The target is the lipoprotein BsmA from Pseudomonadota: MRTLPLLLLTLTLSGCSALRQTPQPPPPPTHQAQEISRAQSSNLPRLGSITSTSRGSPDDAQREIAQKANAAGATYYQIVALSETIMPGLWYASAVLYGPATSAAGSTQQ

The starting binder is a nanobody, numbered sequentially along its chain: EVQLVESGGGLVQPGGSLRLSCAASGFTFSDYLMSWVRQAPGKGLEWVATIALDGKYTDYVDSVKGRFTISRDNAKKSLYLQMNSLRAEDTAVYYCARNAYGYYYYDYRGQGTLVTVSS

Predicted complex (target, then binder):
Amino acid sequence: MRTLPLLLLTLTLSGCSALRQTPQPPPPPTHQAQEISRAQSSNLPRLGSITSTSRGSPDDAQREIAQKANAAGATYYQIVALSETIMPGLWYASAVLYGPATSAAGSTQQ
Amino acid sequence: EVQLVESGGGLVQPGGSLRLSCAASGFTFSDYLMSWVRQAPGKGLEWVATIALDGKYTDYVDSVKGRFTISRDNAKKSLYLQMNSLRAEDTAVYYCARNAYGYYYYDYRGQGTLVTVSS
């Protein structure tokens, strides 16, 4: 009986690792594009890719990615690359854009 | 200045086909989702179809699935809607719309092109 609790803890740790590899629901949509993980993207329609190259910090490149995803009308984005270029202080980022999990009638706005 | 100009509308018999075109200018066309929306006489606007930035993902309202095909040519900055097996219910003004600031939101649309499906 004492060894059974240790086996359950081992299975629990293995289960946590398996959960990192399984699909996760994305957050509820908002009026802004939201950053998601790979696990959250598995059931979403892929809309394309965007990149940024920004002076300053990795935060500057990430902000530009968020701005571009938002302007494109994406529901979600996943950053798949973020690195400093060979020029110090110049940062590259790329992201995959995703749509909502379900289609629905849209509205026209100007 | 963002401009969207639709063309290709007209009068067609039920079961007929039309191809709508939209010429875009004033923005980086390949950076945006693009949509077709329509307005039937006396009705509100209805979303018809959306196409992803690279043209690979498309989405349609159920009533047109299998009959309509959205496409884009990013080099020509053009959006298209091939409409087959047209029905009287498809009679509407069709608008080219640019998606922005949300998947179901549009910041610009053209003047529209009238499609009439009648015997």

All structures and binding effects here are computed, not measured.

Should the D31→E/A52→G variant bind worse than the starting nanobody?

Prediction: No, it should bind better. Binder D31 only grazes target A72, whereas the longer glutamate forms a salt bridge with target K68. Glycine at 52 gives up most of alanine's contact with target L47. The charge pair plausibly outweighs that loss, though the swaps come together. Both are carried forward in the current lead.

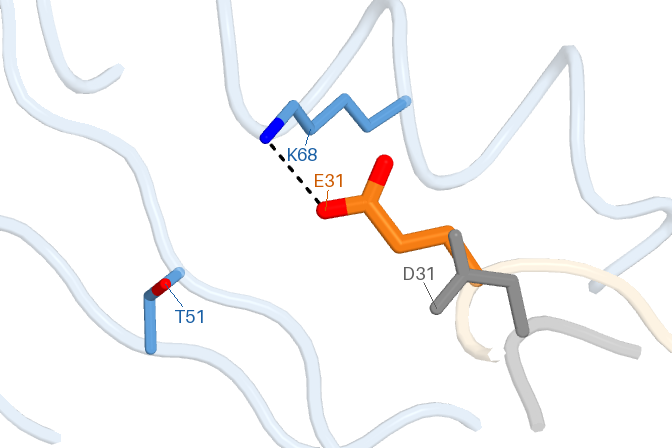
D31→E near target T51 and K68, with the old side chain gray, the new one orange and target residues blue. These views use one predicted model apiece and draw its polar contacts as dashes; the text follows the consensus of the predictions, so the two can differ.

How would Y32→H/Y103→F change engagement with the target?

Prediction: It strengthens engagement. In the binder's CDR1 loop, H32 rests against target A71 and A72 as tyrosine does, and adds a hydrogen bond to A71's backbone. In CDR3, F103 keeps the contacts with target L47 and P100 and the backbone hydrogen bond with G73, while also reaching G99. Either swap could be responsible, and both join the current lead.

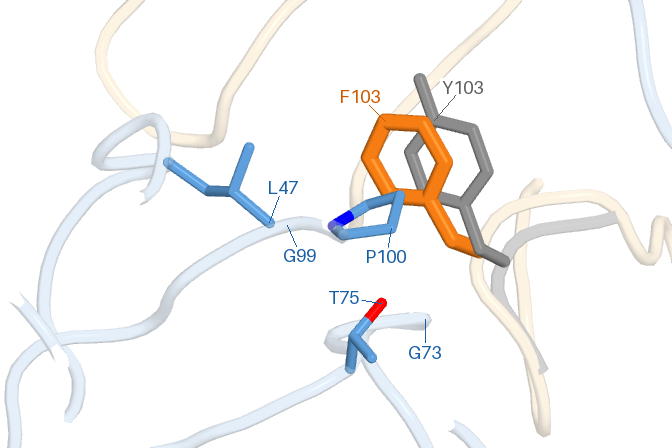
Y103→F among target L47, G73, G99 and P100.

True or false: L53→I/G102→V and the current lead should bind about equally?

Prediction: False; the variant binds far worse. I53 preserves leucine's backbone bond with target L47 and its contact with L97. V102 presses against target H31, but binder Y101 loses its packing against target N70 and A71, and binder F103 loses its backbone bond. Replacing glycine may distort this stretch of CDR3.

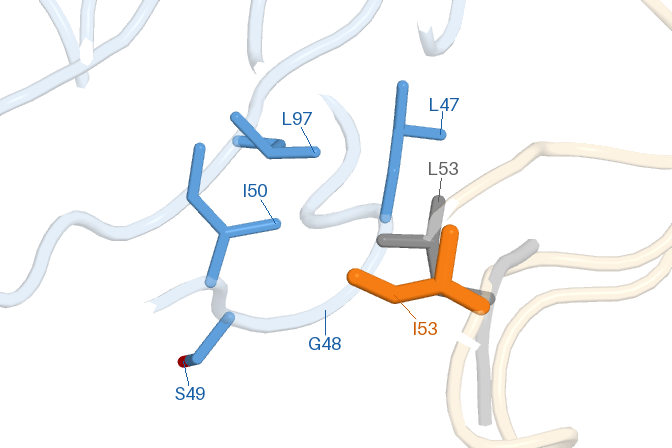
L53→I beside target L47, I50 and L97.

With N99→R/Y101→F in the binder, would the complex be more or less stable?

Prediction: Less stable. R99 trades light contact with target A71, A72 and G73 for a hydrogen bond to Q109, and F101 retains tyrosine's interactions with target N70 and A71. Elsewhere, binder W47 gains target G106 and binder H32 loses A72. These mixed changes don't clearly explain the drop.

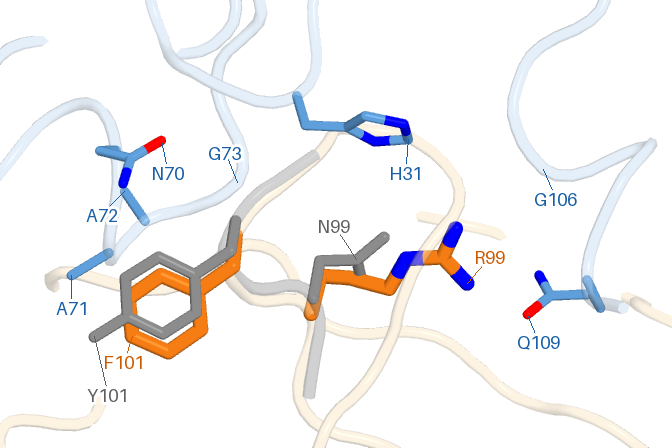
N99→R/Y101→F with target N70, A71, A72 and Q109.

Will L33→M/A100→V let the binder engage more strongly?

Prediction: No, far less strongly. M33 reproduces leucine's contacts with target L47, A72 and G73, and V100, like alanine, only skims the surface. Despite some new contacts elsewhere, binder H32 and Y101 lose packing against the target helix, and F103 loses its backbone bond. The larger side chains may be nudging their neighbors out of place.

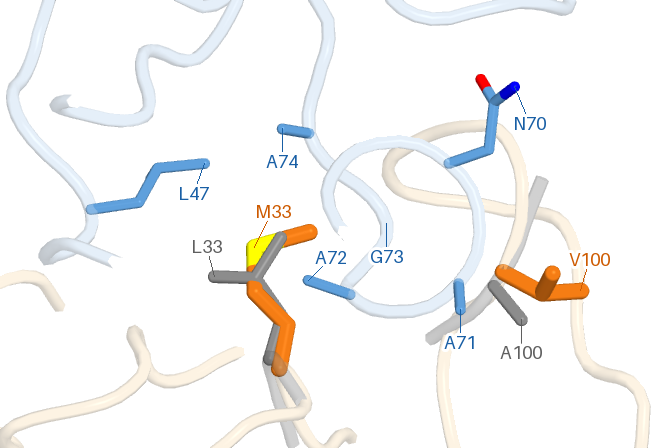
L33→M/A100→V with target L47 and N70 through A74.

A100→V/F103→Y: good idea or bad idea for binding?

Prediction: Bad idea; binding drops sharply. Y103 keeps its backbone bond but loses target G99, and V100 again adds no firm contact. Binder G102 and Y105 gain hydrogen bonds, yet Y101 no longer lies against target N70 and A71, nor H32 against A72. Both valine variants loosen this helix contact, suggesting little room at binder position 100.

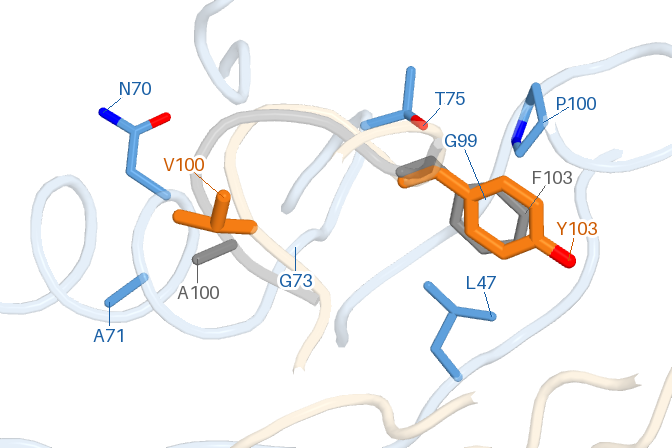
A100→V/F103→Y with target N70, A71, G99 and P100.

Should N99→L/G102→H bind worse than the current lead?

Prediction: Yes, worse. L99 brushes the same target residues as asparagine, while H102 leans on target H31, which glycine hardly reaches. Binder W47 picks up target G106, but binder H32 loses its packing against A71. The new contacts seem a poor exchange for a snug fit on the helix.

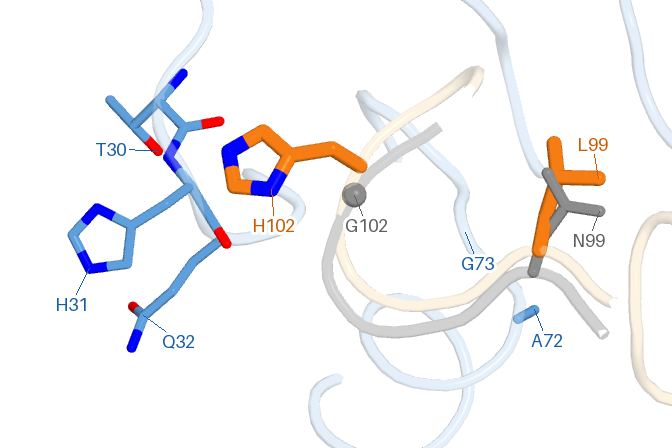
N99→L/G102→H near target H31, A72 and G73.

What would L33→D/A100→Y do to engagement?

Prediction: It weakens engagement greatly. No reliable bound arrangement emerges, so the new contacts are unknown. In the current lead, L33 covers target L47 and G73, a nonpolar spot where burying aspartate's charge would probably be costly. Tyrosine may also be too bulky to replace binder A100.

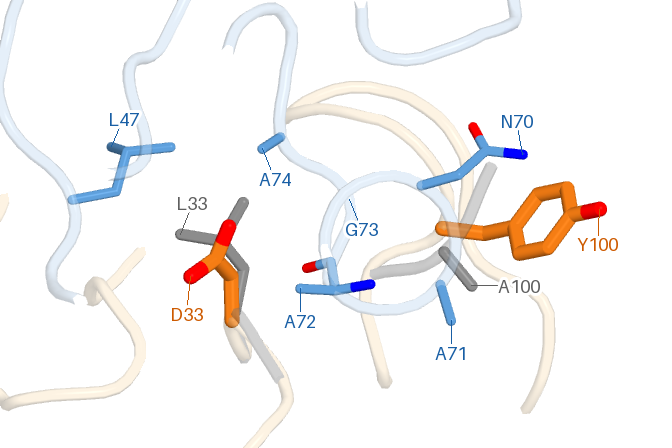
L33→D/A100→Y laid onto the current lead's pose, near target L47, A71 and G73.

True or false: D54→N/Y104→A should leave binding about the same?

Prediction: False; the variant binds far worse. Binder position 54 stays at the fringe of target L47. Alanine at 104 removes the ring that lies against target P100, leaving a faint touch on S107, and binder H32 loses target A72. Aromatic rings pair well with proline, so that loss may contribute.

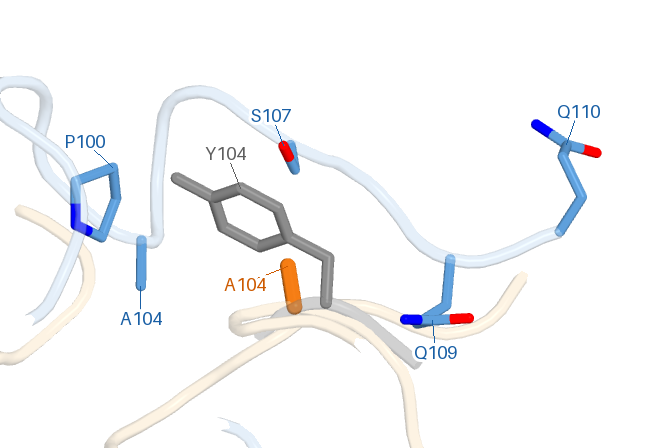
Y104→A near target P100 and S107.

Would H32→F/Y101→I make the complex more or less stable?

Prediction: Much less stable. F32 still covers target A71 and A72, but its ring cannot make histidine's hydrogen bond. I101 stays against target N70 while losing the backbone bond to it and the contact with A71. Binder L33's backbone bond with target A72 also disappears. Nonpolar contact alone appears insufficient at this helix end.

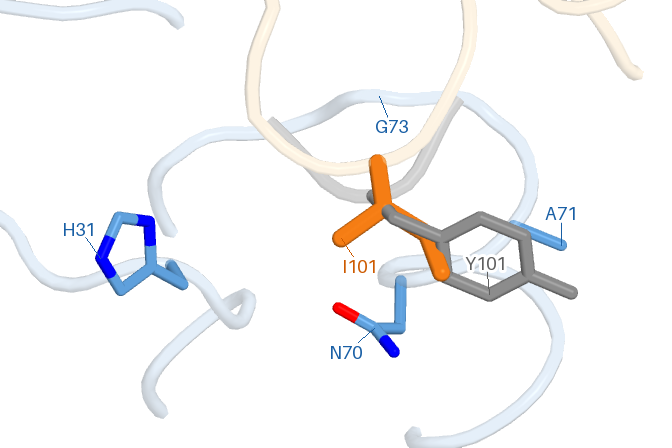
Y101→I beside target N70 and A71.

Will L53→D/Y104→G give the binder a stronger hold?

Prediction: No, a far weaker one. The variant cannot be placed on the target with confidence. Judging from the current lead, aspartate puts a charge where leucine meets the hydrophobic target L97, and glycine strips away the ring next to target P100. Either could hurt.

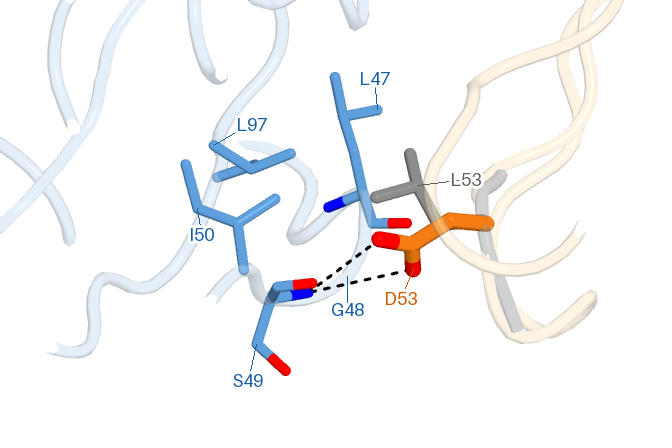
L53→D with target L47, I50 and L97.

Is L33→M/Y101→L a good or bad idea for binding?

Prediction: Bad idea; binding falls a long way. M33 again matches leucine's contacts, and binder L53 adds packing against target L47. L101 keeps the backbone bond with target N70 but loses tyrosine's close fit over N70 and A71, while binder H32 loses target A72. A flat ring may cover this helix better than a branched chain.

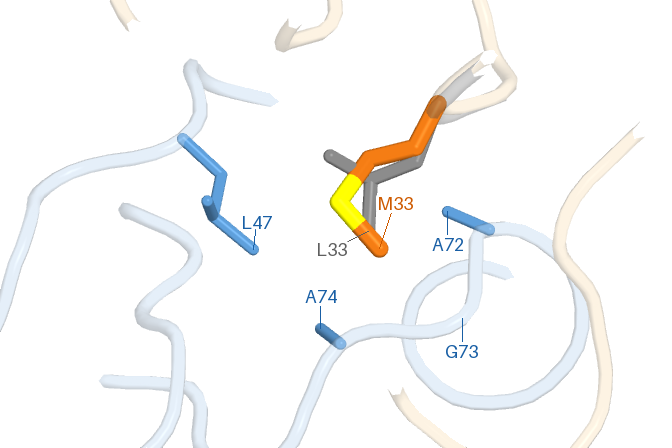
L33→M beside target L47, A72 and G73.

Should we expect L53→T/Y104→R to bind worse than the current lead?

Prediction: Yes, worse. T53 keeps the backbone bond with target L47, but exchanges contact with L97 for a hydrogen bond to S49's backbone. R104 leaves target P100 and only grazes T108. Binder E31 gains target I50, while F103 loses its backbone bond. The gains apparently don't repay the losses.

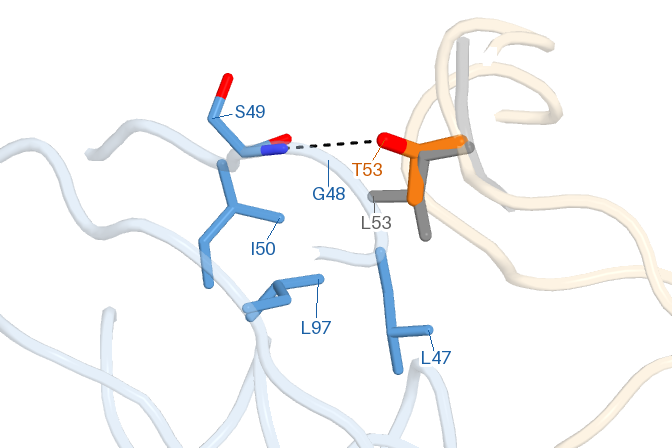
L53→T near target L47, S49 and L97.

How would D54→E/Y104→W affect engagement?

Prediction: It leaves engagement about unchanged. The longer E54 settles against target G48 and hydrogen-bonds to S49's backbone, where aspartate makes only glancing contact with the strand. W104 loses target P100 without finding a steady partner, and binder H32 loses target A72. Gains and losses may cancel, and neither swap is kept.

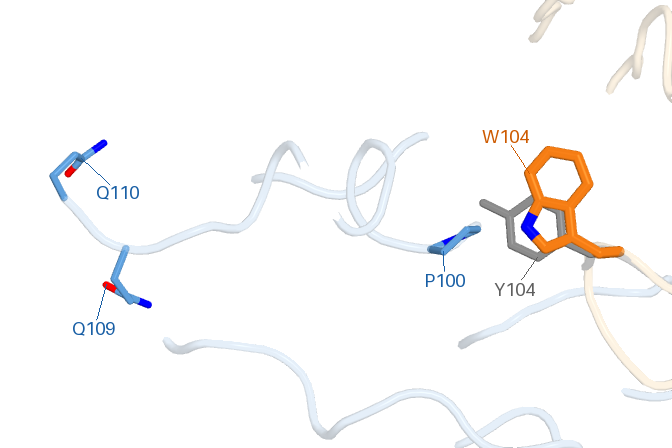
Y104→W near target P100, Q109 and Q110.

True or false: H32→F/G102→V should bind about as well as the current lead?

Prediction: False; it binds far worse. V102 again meets target H31. As in the earlier F32 variant, the hydrogen bond to target A71 vanishes along with binder L33's backbone bond to target A72. The repetition suggests that histidine helps seat CDR1, although neither variant tests it alone.

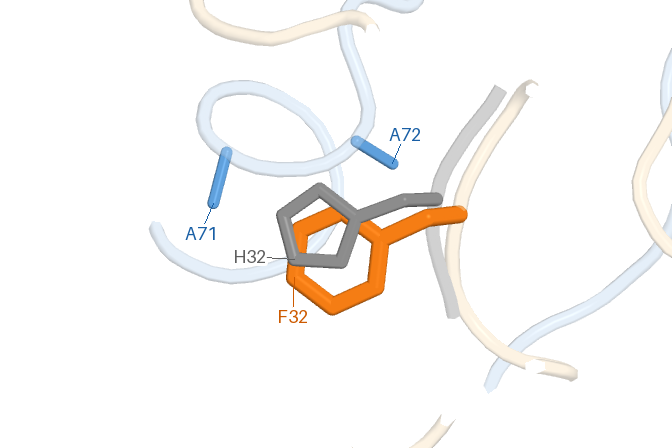
H32→F beside target A71 and A72.

If L33→M/Y57→I went in, would the complex gain or lose stability?

Prediction: It loses a great deal. No dependable bound structure comes out, so contacts can't settle the cause. In the current lead, binder L33 and Y57 both touch target L47, and Y57 also covers P45. Changing both may undo that hydrophobic cluster.

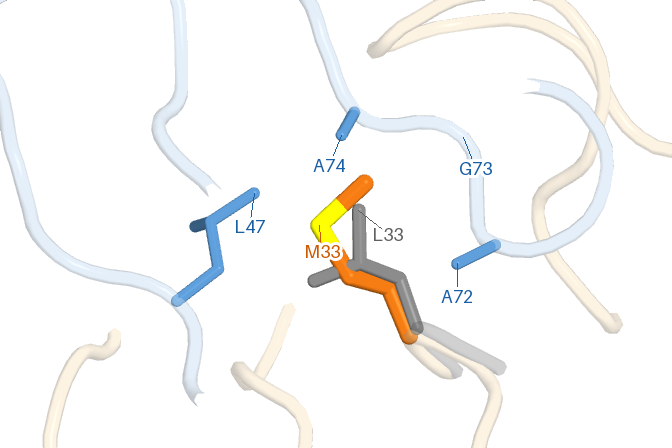
L33→M with target L47, A72, G73 and A74.

Will E31→D/Y104→G make the binder engage more strongly?

Prediction: No, less strongly. The shorter D31 loses the salt bridge with target K68, and G104 gives up target P100 for fleeting contact with T108 and Q109. Binder W47 gains target A105 and G106, while H32 loses A72. This fits a role for glutamate's reach, though the missing ring could matter too.

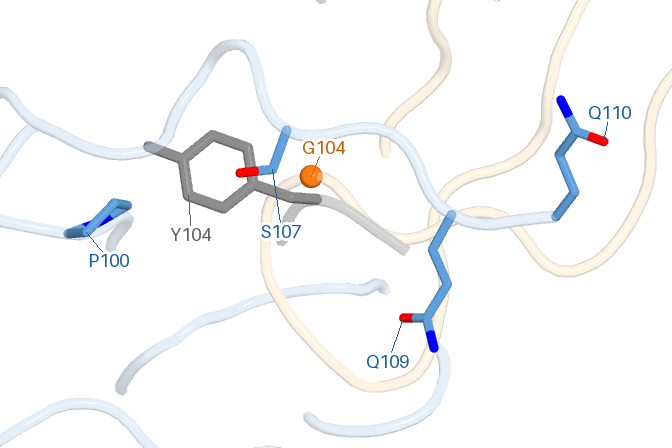
Y104→G near target P100, S107 and Q109.

The best design overall carries D31→E/Y32→H/A52→G/Y103→F. It is predicted to bind far better than the start, with a confidently modelled interface.

Its sequence is: EVQLVESGGGLVQPGGSLRLSCAASGFTFSEHLMSWVRQAPGKGLEWVATIGLDGKYTDYVDSVKGRFTISRDNAKKSLYLQMNSLRAEDTAVYYCARNAYGFYYYDYRGQGTLVTVSS

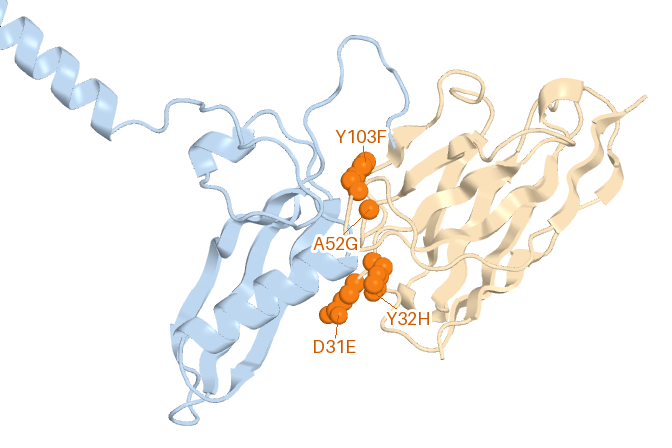
The final complex, with the target pale blue, the binder pale orange and side chains that differ from the start as orange spheres.

So what does BsmA want from a binder? Along its helix, the predictions favor glutamate at binder position 31 to reach target K68, histidine at 32 to bond with A71's backbone, and an aromatic ring at 101 over N70 and A71. Around target L47, L97 and P100, they favor hydrophobic and aromatic side chains: binder L33, L53, Y57, F103 and Y104. Backbone hydrogen bonds from binder positions 33, 53, 101 and 103 tie the interface together.

Because the swaps come in pairs, individual preferences remain inferences. Still, the predictions favor keeping binder positions 100 and 102 small, and avoiding aspartate at 33 or 53, methionine at 33, phenylalanine at 32, and the loss of a ring at 101 or 104.